The target is a bacterial chemotaxis phosphatase CheX-like domain-containing protein.

Target sequence: MSNYDRYSKYLVRSVNHIFKQFLDDATIEEVYETQAREKDPLVVVEIHGTLKGEIIINLPKRTLDRITMKFINSNDAKTIRKYHGDVAGELANMITGTFANQMQYLEHTIRLTAPEFNDDPISVKALYENINLSFSSKYGGFDVDFYFREMQ

Starting minibinder: DEEEIEVIRELVNTLTILIRLYNFPFSSSLRQEVESVMKTGEPLRLEFKGEIPEYKKALLKKILERLKEISGSPFFRIDVEEKDGFVKVVVRKA

Backbone model:
């Protein structure tokens, strides 16, 4: 199994674990089709250490709003808009923390930056090796991209 | 023991989510600290002070419930204390 396959497998497991255990979503599954568009909201966590790169969670507005409603127990549009960035950040914290723990079993020690939410992103990164994953959830579809380089 | 290894993984992941919920950085030493509880019998103590925002409270409840579920295993006893502005977690060898 290649390192690409191992990292992909652990990232998928991390997403599945968070949705099943902490978001009450047993329907979470990987799908073939890309779920987010270039201008959809995203949250970024940078990775440093034995791997360098970033994890990007691309969250179509509908998906992010429904996850936000789950966190805040409110359907109020103003309240959703107030917290959706913070909720995206917390989701990123859960997924990337779980992923980083699993990477230790592959002898990678990584550090994670605070999540950075971008409601109106402009650019796409292309300089690193990448893993592109797409998911269907009870809240809607979303994408998780992992851009990385192994440090020598 | 494969069952013990899987419980350790679950506990480390759950504690990681708790630590990051309180805006602490990811801890690369947490796995070793949890494993040390099993090896030495010395408890691991985590303490979190301060009110968390309302939007995090449902997730905190879920995390603490998960820790209590893990405490049902034969490997760890986990004591959770939640009070105003304070969460204390003590991980002990069962």
């Amino acid at each position: 199994m290649s390192n690409y396959d191992r990292y992909s497998k652990y990232l998928v497991r991390s997403v599945n674990h968070i949705f099943k255990q902490f978001l009450d979503d047993a329907t979470i599954e990987e799908v073939y089709e890309t779920q987010a568009r270039e201008k959809d909201p995203l949250v970024v966590v940078e990775i440093h250490g034995t791997l360098k790169g970033e994890i990007i969670i691309n969250l179509p507005k509908r998906t992010l709003d429904r996850i936000t409603m789950k966190f805040i127990n409110s359907n109020d549009a103003k309240t959703i808009r107030k917290y959706h960035g913070d909720v995206a950040g917390e989701l990123a914290n859960m997924i990337t923390g779980t992923f980083a723990n699993q990477m230790q079993y592959l002898e990678h020690t990584i550090r994670l930056t605070a999540p950075e939410f971008n409601d109106d992103p402009i650019s796409v990164k292309a300089l690193y090796e990448n893993i592109n994953l797409s998911f269907s959830s009870k809240y809607g579809g979303f994408d998780v991209d992992f851009y990385f380089r192994e440090m020598q | 023991d494969e069952e013990e290894i899987e419980v350790i993984r679950e506990l480390v992941n759950t504690l990681t989510i708790l630590i990051r919920l309180y805006n602490f950085p990811f801890s690369s030493s947490l796995r070793q600290e949890v494993e040390s509880v099993m090896k030495t019998g010395e408890p691991l103590r985590l303490e979190f002070k301060g009110e968390i925002p309302e939007y995090k409270k449902a997730l905190l409840k879920k995390i603490l419930e998960r820790l209590k579920e893990i405490s049902g295993s034969p490997f760890f006893r986990i004591d959770v204390e939640e009070k105003d502005g304070f969460v204390k977690v003590v991980v002990r060898k069962a």

All structures and binding effects described here are predicted by computation, not measured.

Trial 1. What happens with Glu10Thr in the binder's first helix and Phe26Leu in the following loop?

Result: Computed binding goes down sharply. Phe26 lies against target Gly97, Ala100, Asn101 and Leu112, whereas leucine only grazes part of that patch. Glu10 merely brushes target His17 to begin with, so losing the broad aromatic ring is the likelier cause.

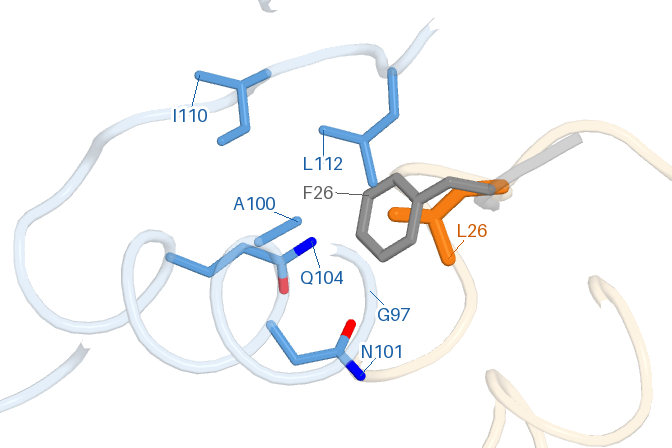
Phe26Leu near target Gly97, Ala100, Asn101 and Leu112, with the old side chain gray, the new one orange and target residues blue. Each close-up shows one of several predicted models, with close polar atoms joined by dashes; the description keeps to bonds found in a majority of the models.

Trial 2. How do Ala58Met and Ile63Asp, both in the third helix, affect the design?

Result: The pair is expected to reduce affinity. Met58 reaches target Lys70 and Phe71, improving on alanine's faint touch. Asp63 still meets target Phe22, but puts a carboxylate where isoleucine offered hydrocarbon, which probably costs more than methionine adds.

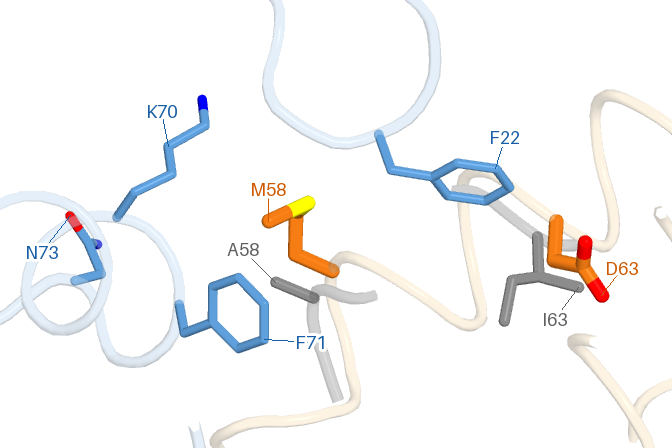
Ala58Met and Ile63Asp beside target Phe22, Lys70 and Phe71.

Trial 3. What about Val12Ser in the first helix with Phe26Val in the loop?

Result: The variant is a much poorer predicted binder. Ser12 gains a hydrogen bond from its backbone to target Asn101, but Val26 only skims that residue and leaves the rest of phenylalanine's patch. A short, branched side chain seems unable to span this surface.

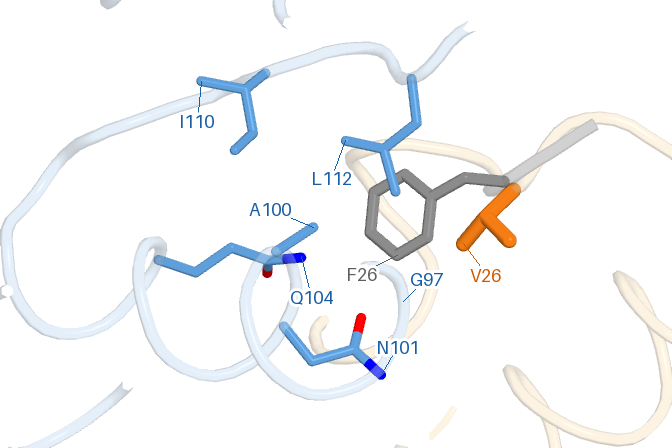
Phe26Val facing target Gly97, Ala100, Asn101 and Leu112.

Trial 4. Suppose Phe26Asp is paired with Tyr55Trp in the third helix?

Result: This is a predicted loss. Asp26 makes no lasting contact with the target. Trp55 keeps tyrosine's contacts with target Tyr83 and Asp86 and spreads onto Phe71, Ile72, Val87 and Glu90. The larger ring may partly compensate for the vacated loop site, but its own effect cannot be separated.

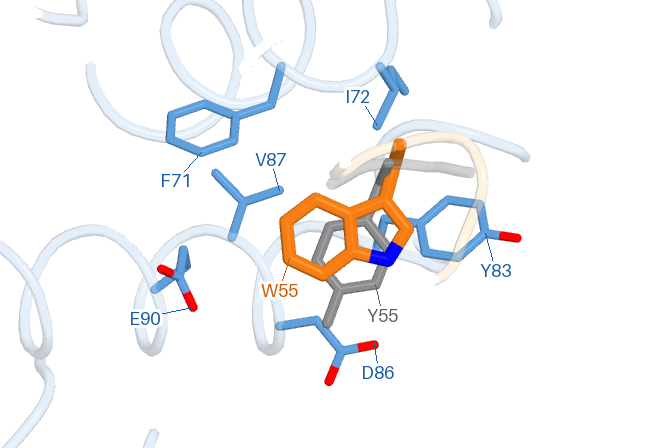
Tyr55Trp among target Phe71, Ile72, Tyr83, Asp86, Val87 and Glu90.

Trial 5. How does the first helix respond to Arg9Met and Thr16Tyr?

Result: The design is predicted to bind far more weakly. Met9 retains arginine's contact with target Tyr105 and adds Gln102. Tyr16 stays against target Gly97 but loses threonine's hydrogen bond to Asn101. Binder Arg20 also loses hydrogen bonds and binder Phe26 slips off target Asn101, suggesting that the bulky ring crowds its neighbors.

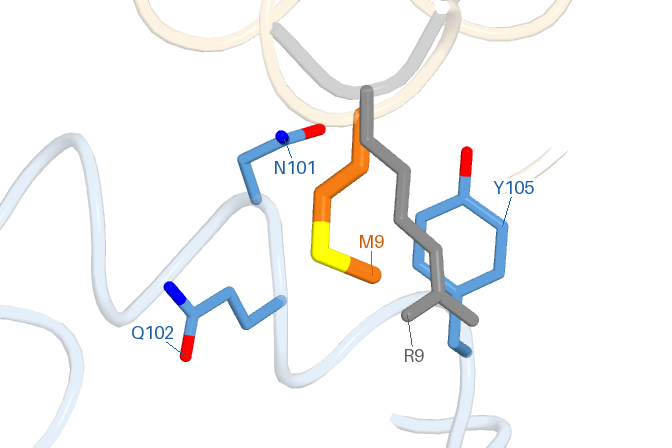
Arg9Met near target Asn101, Gln102 and Tyr105.

Trial 6. What follows from Phe26Tyr in the loop and Ala58Asn in the third helix?

Result: The pair is expected to enhance affinity. Tyr26 preserves phenylalanine's packing and adds hydrogen bonds to target Gln104 and to the side chain and backbone of Asn101. Asn58 turns a faint contact into a hydrogen bond with the backbone of target Phe71. Both plausibly help by finding polar partners, and both are carried forward in what is now the current lead.

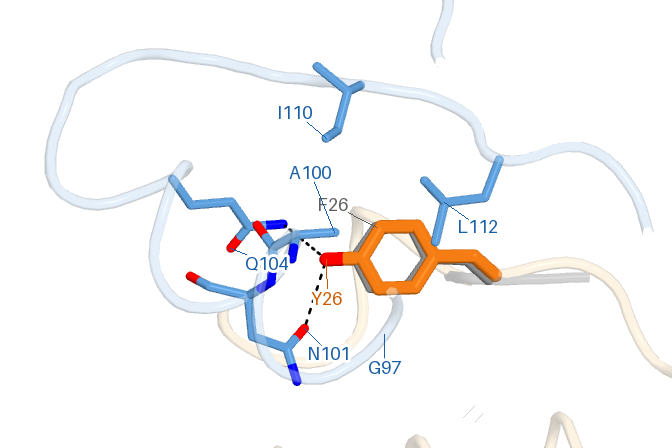
Phe26Tyr alongside target Gly97, Ala100, Asn101, Gln104 and Leu112.

Trial 7. How do Arg31Trp in the second helix and Lys62Thr in the third compare with the current lead?

Result: Computed binding goes down. Trp31 still rests on target Tyr105 but lacks arginine's hydrogen bond to Gln104. Thr62 stays against target Phe22 but, being short and neutral, cannot keep lysine's salt bridge with Asp24. Either missing polar link could contribute.

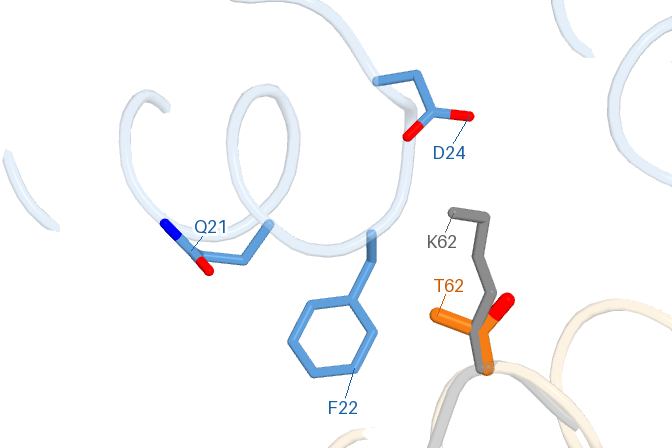
Lys62Thr next to target Gln21, Phe22 and Asp24.

Trial 8. What if Ile17Asn in the first helix accompanies Arg31Leu?

Result: The variant is a poorer predicted binder. Ile17 sits against target Phe22 and Met94, while Asn17 keeps only Met94 and brings a polar amide to a greasy site, a likely penalty. Leu31 replaces the hydrogen bond to target Gln104 with packing and remains against Tyr105.

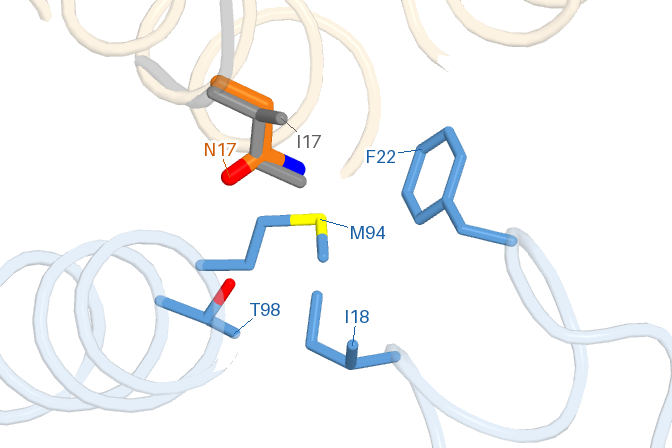
Ile17Asn near target Ile18, Phe22, Met94 and Thr98.

Trial 9. Where do Tyr26Arg and Arg31Lys take the design?

Result: They bring a large predicted loss. Arg26 hydrogen-bonds to target Asn101 and the backbone of Ile110, yet of tyrosine's packing only the Ala100 contact survives. Lys31 touches target Gln104 and Tyr105, and neither new residue hydrogen-bonds to Gln104. Polar contacts at position 26 appear to be no substitute for the ring.

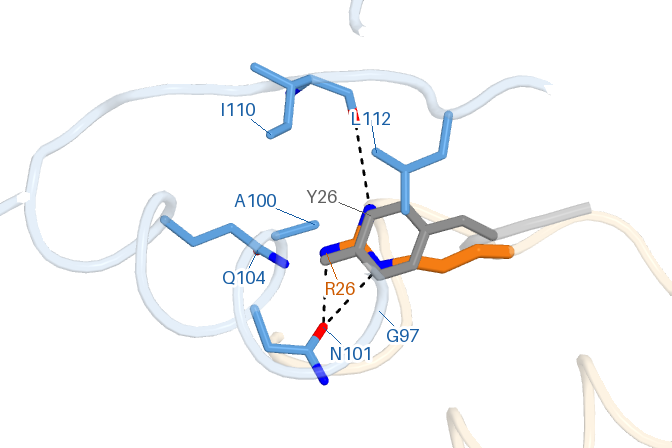
Tyr26Arg near target Ala100, Asn101, Gln104 and Ile110.

Trial 10. What is the effect of Arg20Trp in the first helix together with Arg31Glu?

Result: These mutations are expected to reduce affinity greatly. Trp20 keeps contact with target Asn93 and Leu112 but gives up arginine's hydrogen bonds to Asn93 and Thr96. Glu31 remains against target Tyr105 without bonding to Gln104, and binder Ser28 loses its backbone hydrogen bond to Gln104 too. Tryptophan's bulk or glutamate's charge may be responsible.

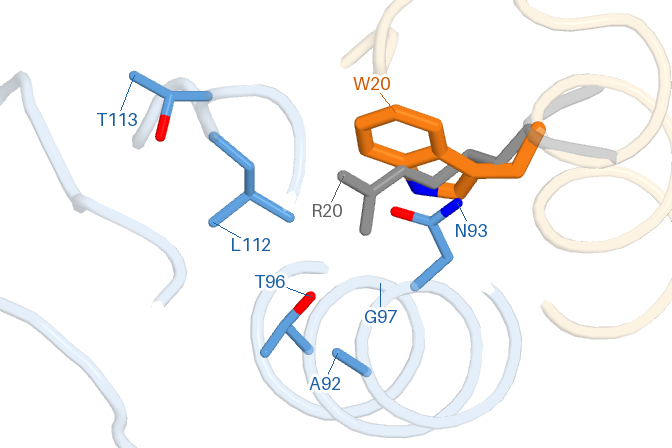
Arg20Trp beside target Asn93, Thr96, Gly97 and Leu112.

Trial 11. How does the design fare with Thr16Arg and Arg31Gln?

Result: Computed binding goes down steeply. The variant cannot be placed reliably on the target, so its contacts are unknown. Thr16 normally nestles against target Gly97 and hydrogen-bonds to Asn101. Arginine, like tyrosine earlier, may be too large there, though Gln31 could share the blame.

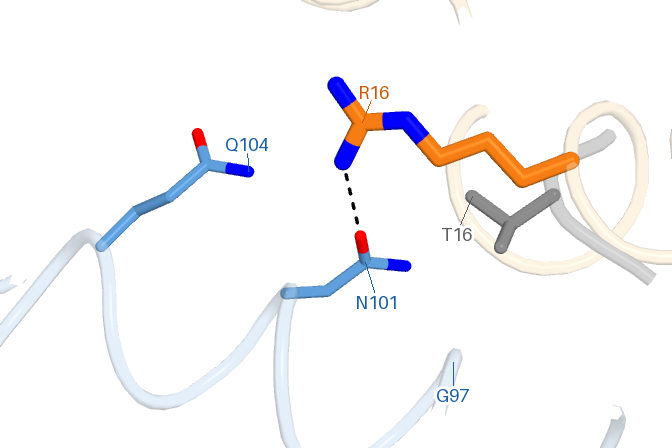
Thr16Arg with target Gly97, Asn101 and Gln104.

Trial 12. What comes of Asn23Arg in the loop and Leu59Tyr in the third helix?

Result: The design is predicted to bind much more weakly. Position 23 only brushes target Glu90, before and after. Tyr59 keeps leucine's contacts with target Phe22, Phe71 and Met94, reaches Leu23 and hydrogen-bonds to the Phe22 backbone. Binder Asn58 loses its bond to the target Phe71 backbone, which may signal crowding, but the contacts do not explain so large a drop.

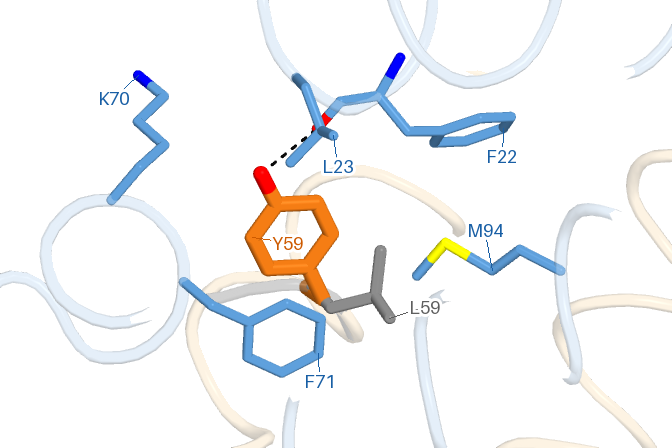
Leu59Tyr among target Phe22, Leu23, Phe71 and Met94.

Trial 13. And if Arg31Met is combined with Leu59Val?

Result: Computed binding is essentially unchanged, and the current lead stays. Met31 keeps target Tyr105 but drops the hydrogen bond to Gln104. Val59 holds target Phe71 and Met94 while losing Phe22. Binder Asn13 switches its hydrogen bonding from target Asn101 to His17 and Thr98. Both mutated sites appear to tolerate these nonpolar replacements.

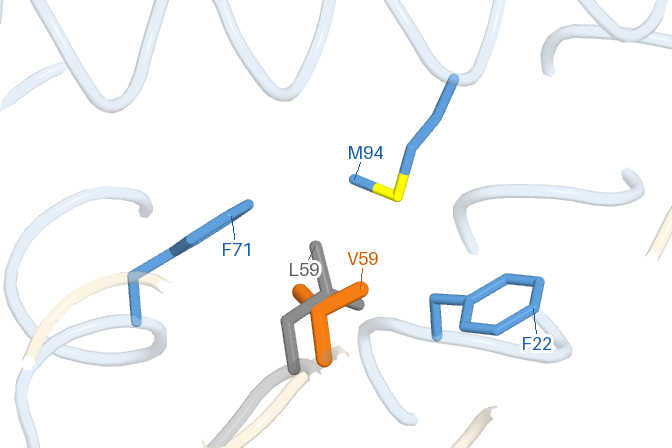
Leu59Val facing target Phe22, Phe71 and Met94.

Trial 14. What do the neighboring mutations Asn58Ser and Leu59Tyr do?

Result: They make a far poorer predicted binder. Ser58 only grazes target Phe71, without asparagine's hydrogen bond. Tyr59 again bonds to the backbone of target Phe22, but now loses Met94. Both Tyr59 variants fare badly and both lack the bond from position 58, so the ring's bulk, the missing bond or both may matter.

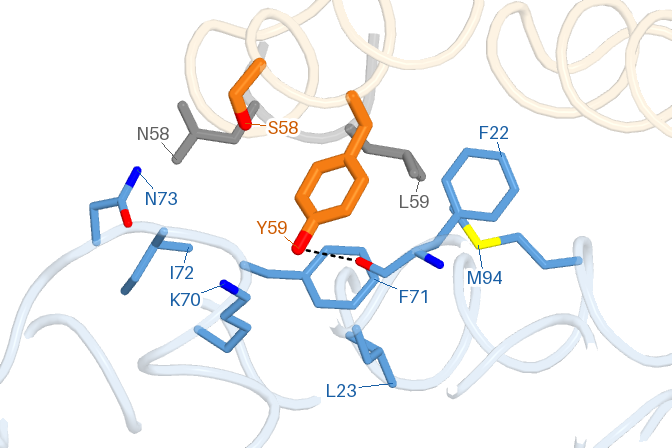
Leu59Tyr and Asn58Ser near target Phe22, Phe71 and Met94.

Trial 15. What happens when Arg31Met comes with Ile63Lys?

Result: The predicted loss is large. No dependable bound arrangement emerges, so there are no new contacts to inspect. Met31 was tolerated in trial 13, which casts suspicion on Lys63. As with aspartate earlier, a charge replaces the isoleucine that met target Phe22 in the starting design.

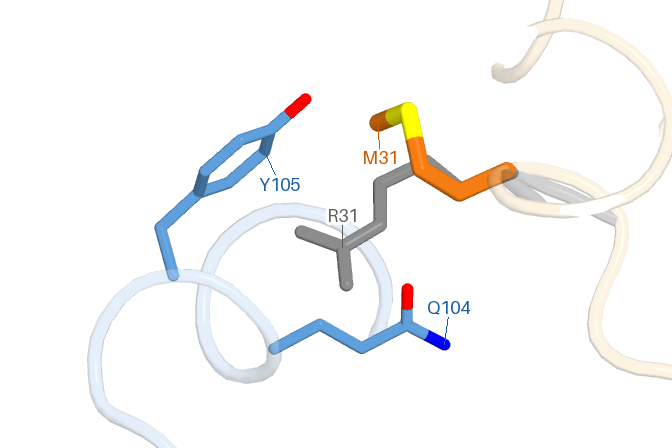
Arg31Met near target Gln104 and Tyr105, with the variant overlaid on the current lead's pose.

Trial 16. How about Arg9Ser with Arg31Leu?

Result: Predicted affinity stays about level, and the current lead is kept. Ser9 has little contact with target Tyr105, but it removes a positive charge close to target Arg13, and those effects may cancel. Leu31 lies against target Gln104 and Tyr105 without arginine's hydrogen bond. Its tolerance here points to Asn17 as the likelier problem in trial 8.

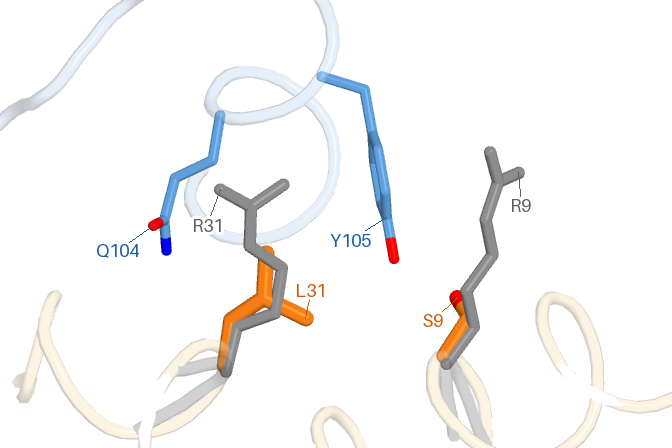
Arg31Leu and Arg9Ser, shown with target Gln104 and Tyr105.

Trial 17. What does Arg20Phe do alongside Arg31Leu?

Result: The design is predicted to bind more tightly, and both mutations are kept. Phe20 gives up arginine's hydrogen bonds and its contact with target Leu112, and settles against Asn93 and Gly97. Leu31 again meets target Gln104 and Tyr105, and binder Val12 packs against target Asn101. Glycine's lack of a side chain may leave a good seat for a flat ring. Comparison with trial 16 suggests that Phe20 contributes, although it is never tried alone.

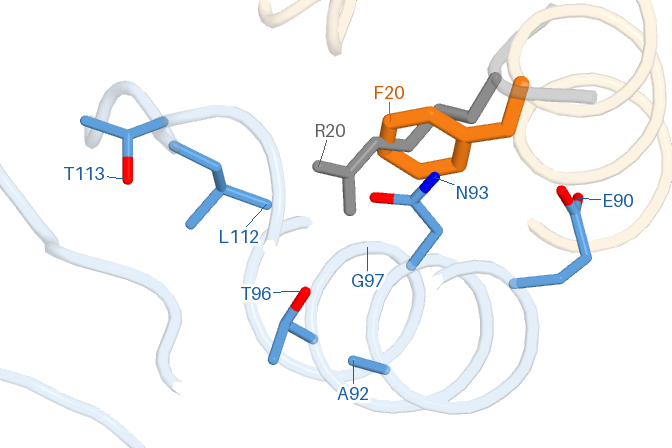
Arg20Phe near target Asn93, Thr96, Gly97 and Leu112.

The best design overall comes from trial 17. It carries Arg20Phe, Phe26Tyr, Arg31Leu and Ala58Asn, is a better predicted binder than the start, and has a confidently modelled interface.

Final sequence: DEEEIEVIRELVNTLTILIFLYNFPYSSSLLQEVESVMKTGEPLRLEFKGEIPEYKKNLLKKILERLKEISGSPFFRIDVEEKDGFVKVVVRKA

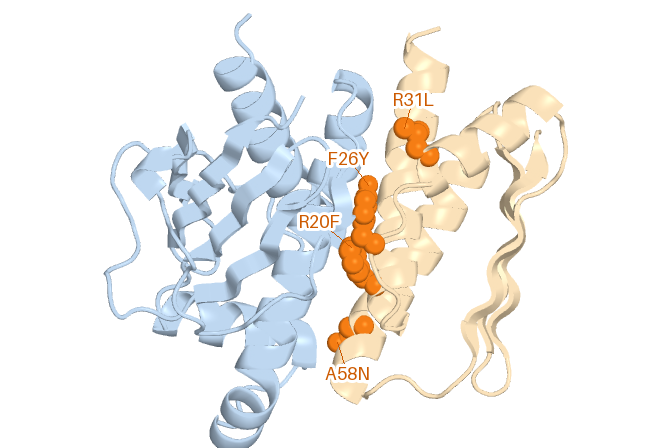
The whole final complex, with the target pale blue, the binder pale orange and side chains that differ from the start as orange spheres.

What does this target want from a binder? Because mutations always come in pairs, preferences at single positions are inferences. Along the target helix from Asn93 to Tyr105, the predictions favor flat rings and well-placed hydrogen bonds. Binder position 26 does best as tyrosine, covering target Gly97, Ala100 and Leu112 while bonding to Asn101 and Gln104. Position 20 suits phenylalanine, and position 16 a small residue such as threonine that bonds to target Asn101, as binder Asn13 also does. Leucine serves at position 31 against target Gln104 and Tyr105.

Around target Phe22, Phe71 and Met94, the predictions favor aliphatic side chains: isoleucine at binder positions 17 and 63, and leucine or valine at 59. Nearby, binder Tyr55 covers target Ile72, Tyr83 and Asp86, while binder Lys56 and Lys62 form salt bridges with target Glu90 and Asp24. Binder Asn58 may help, though its hydrogen bond is not a steady feature of the final model.

The predictions argue against nonaromatic residues at binder position 26, bulky ones at 16, tyrosine at 59, a polar amide at 17 and either charge at 63. They also give reason for caution with tryptophan at 20 and with removing the lysine at 62.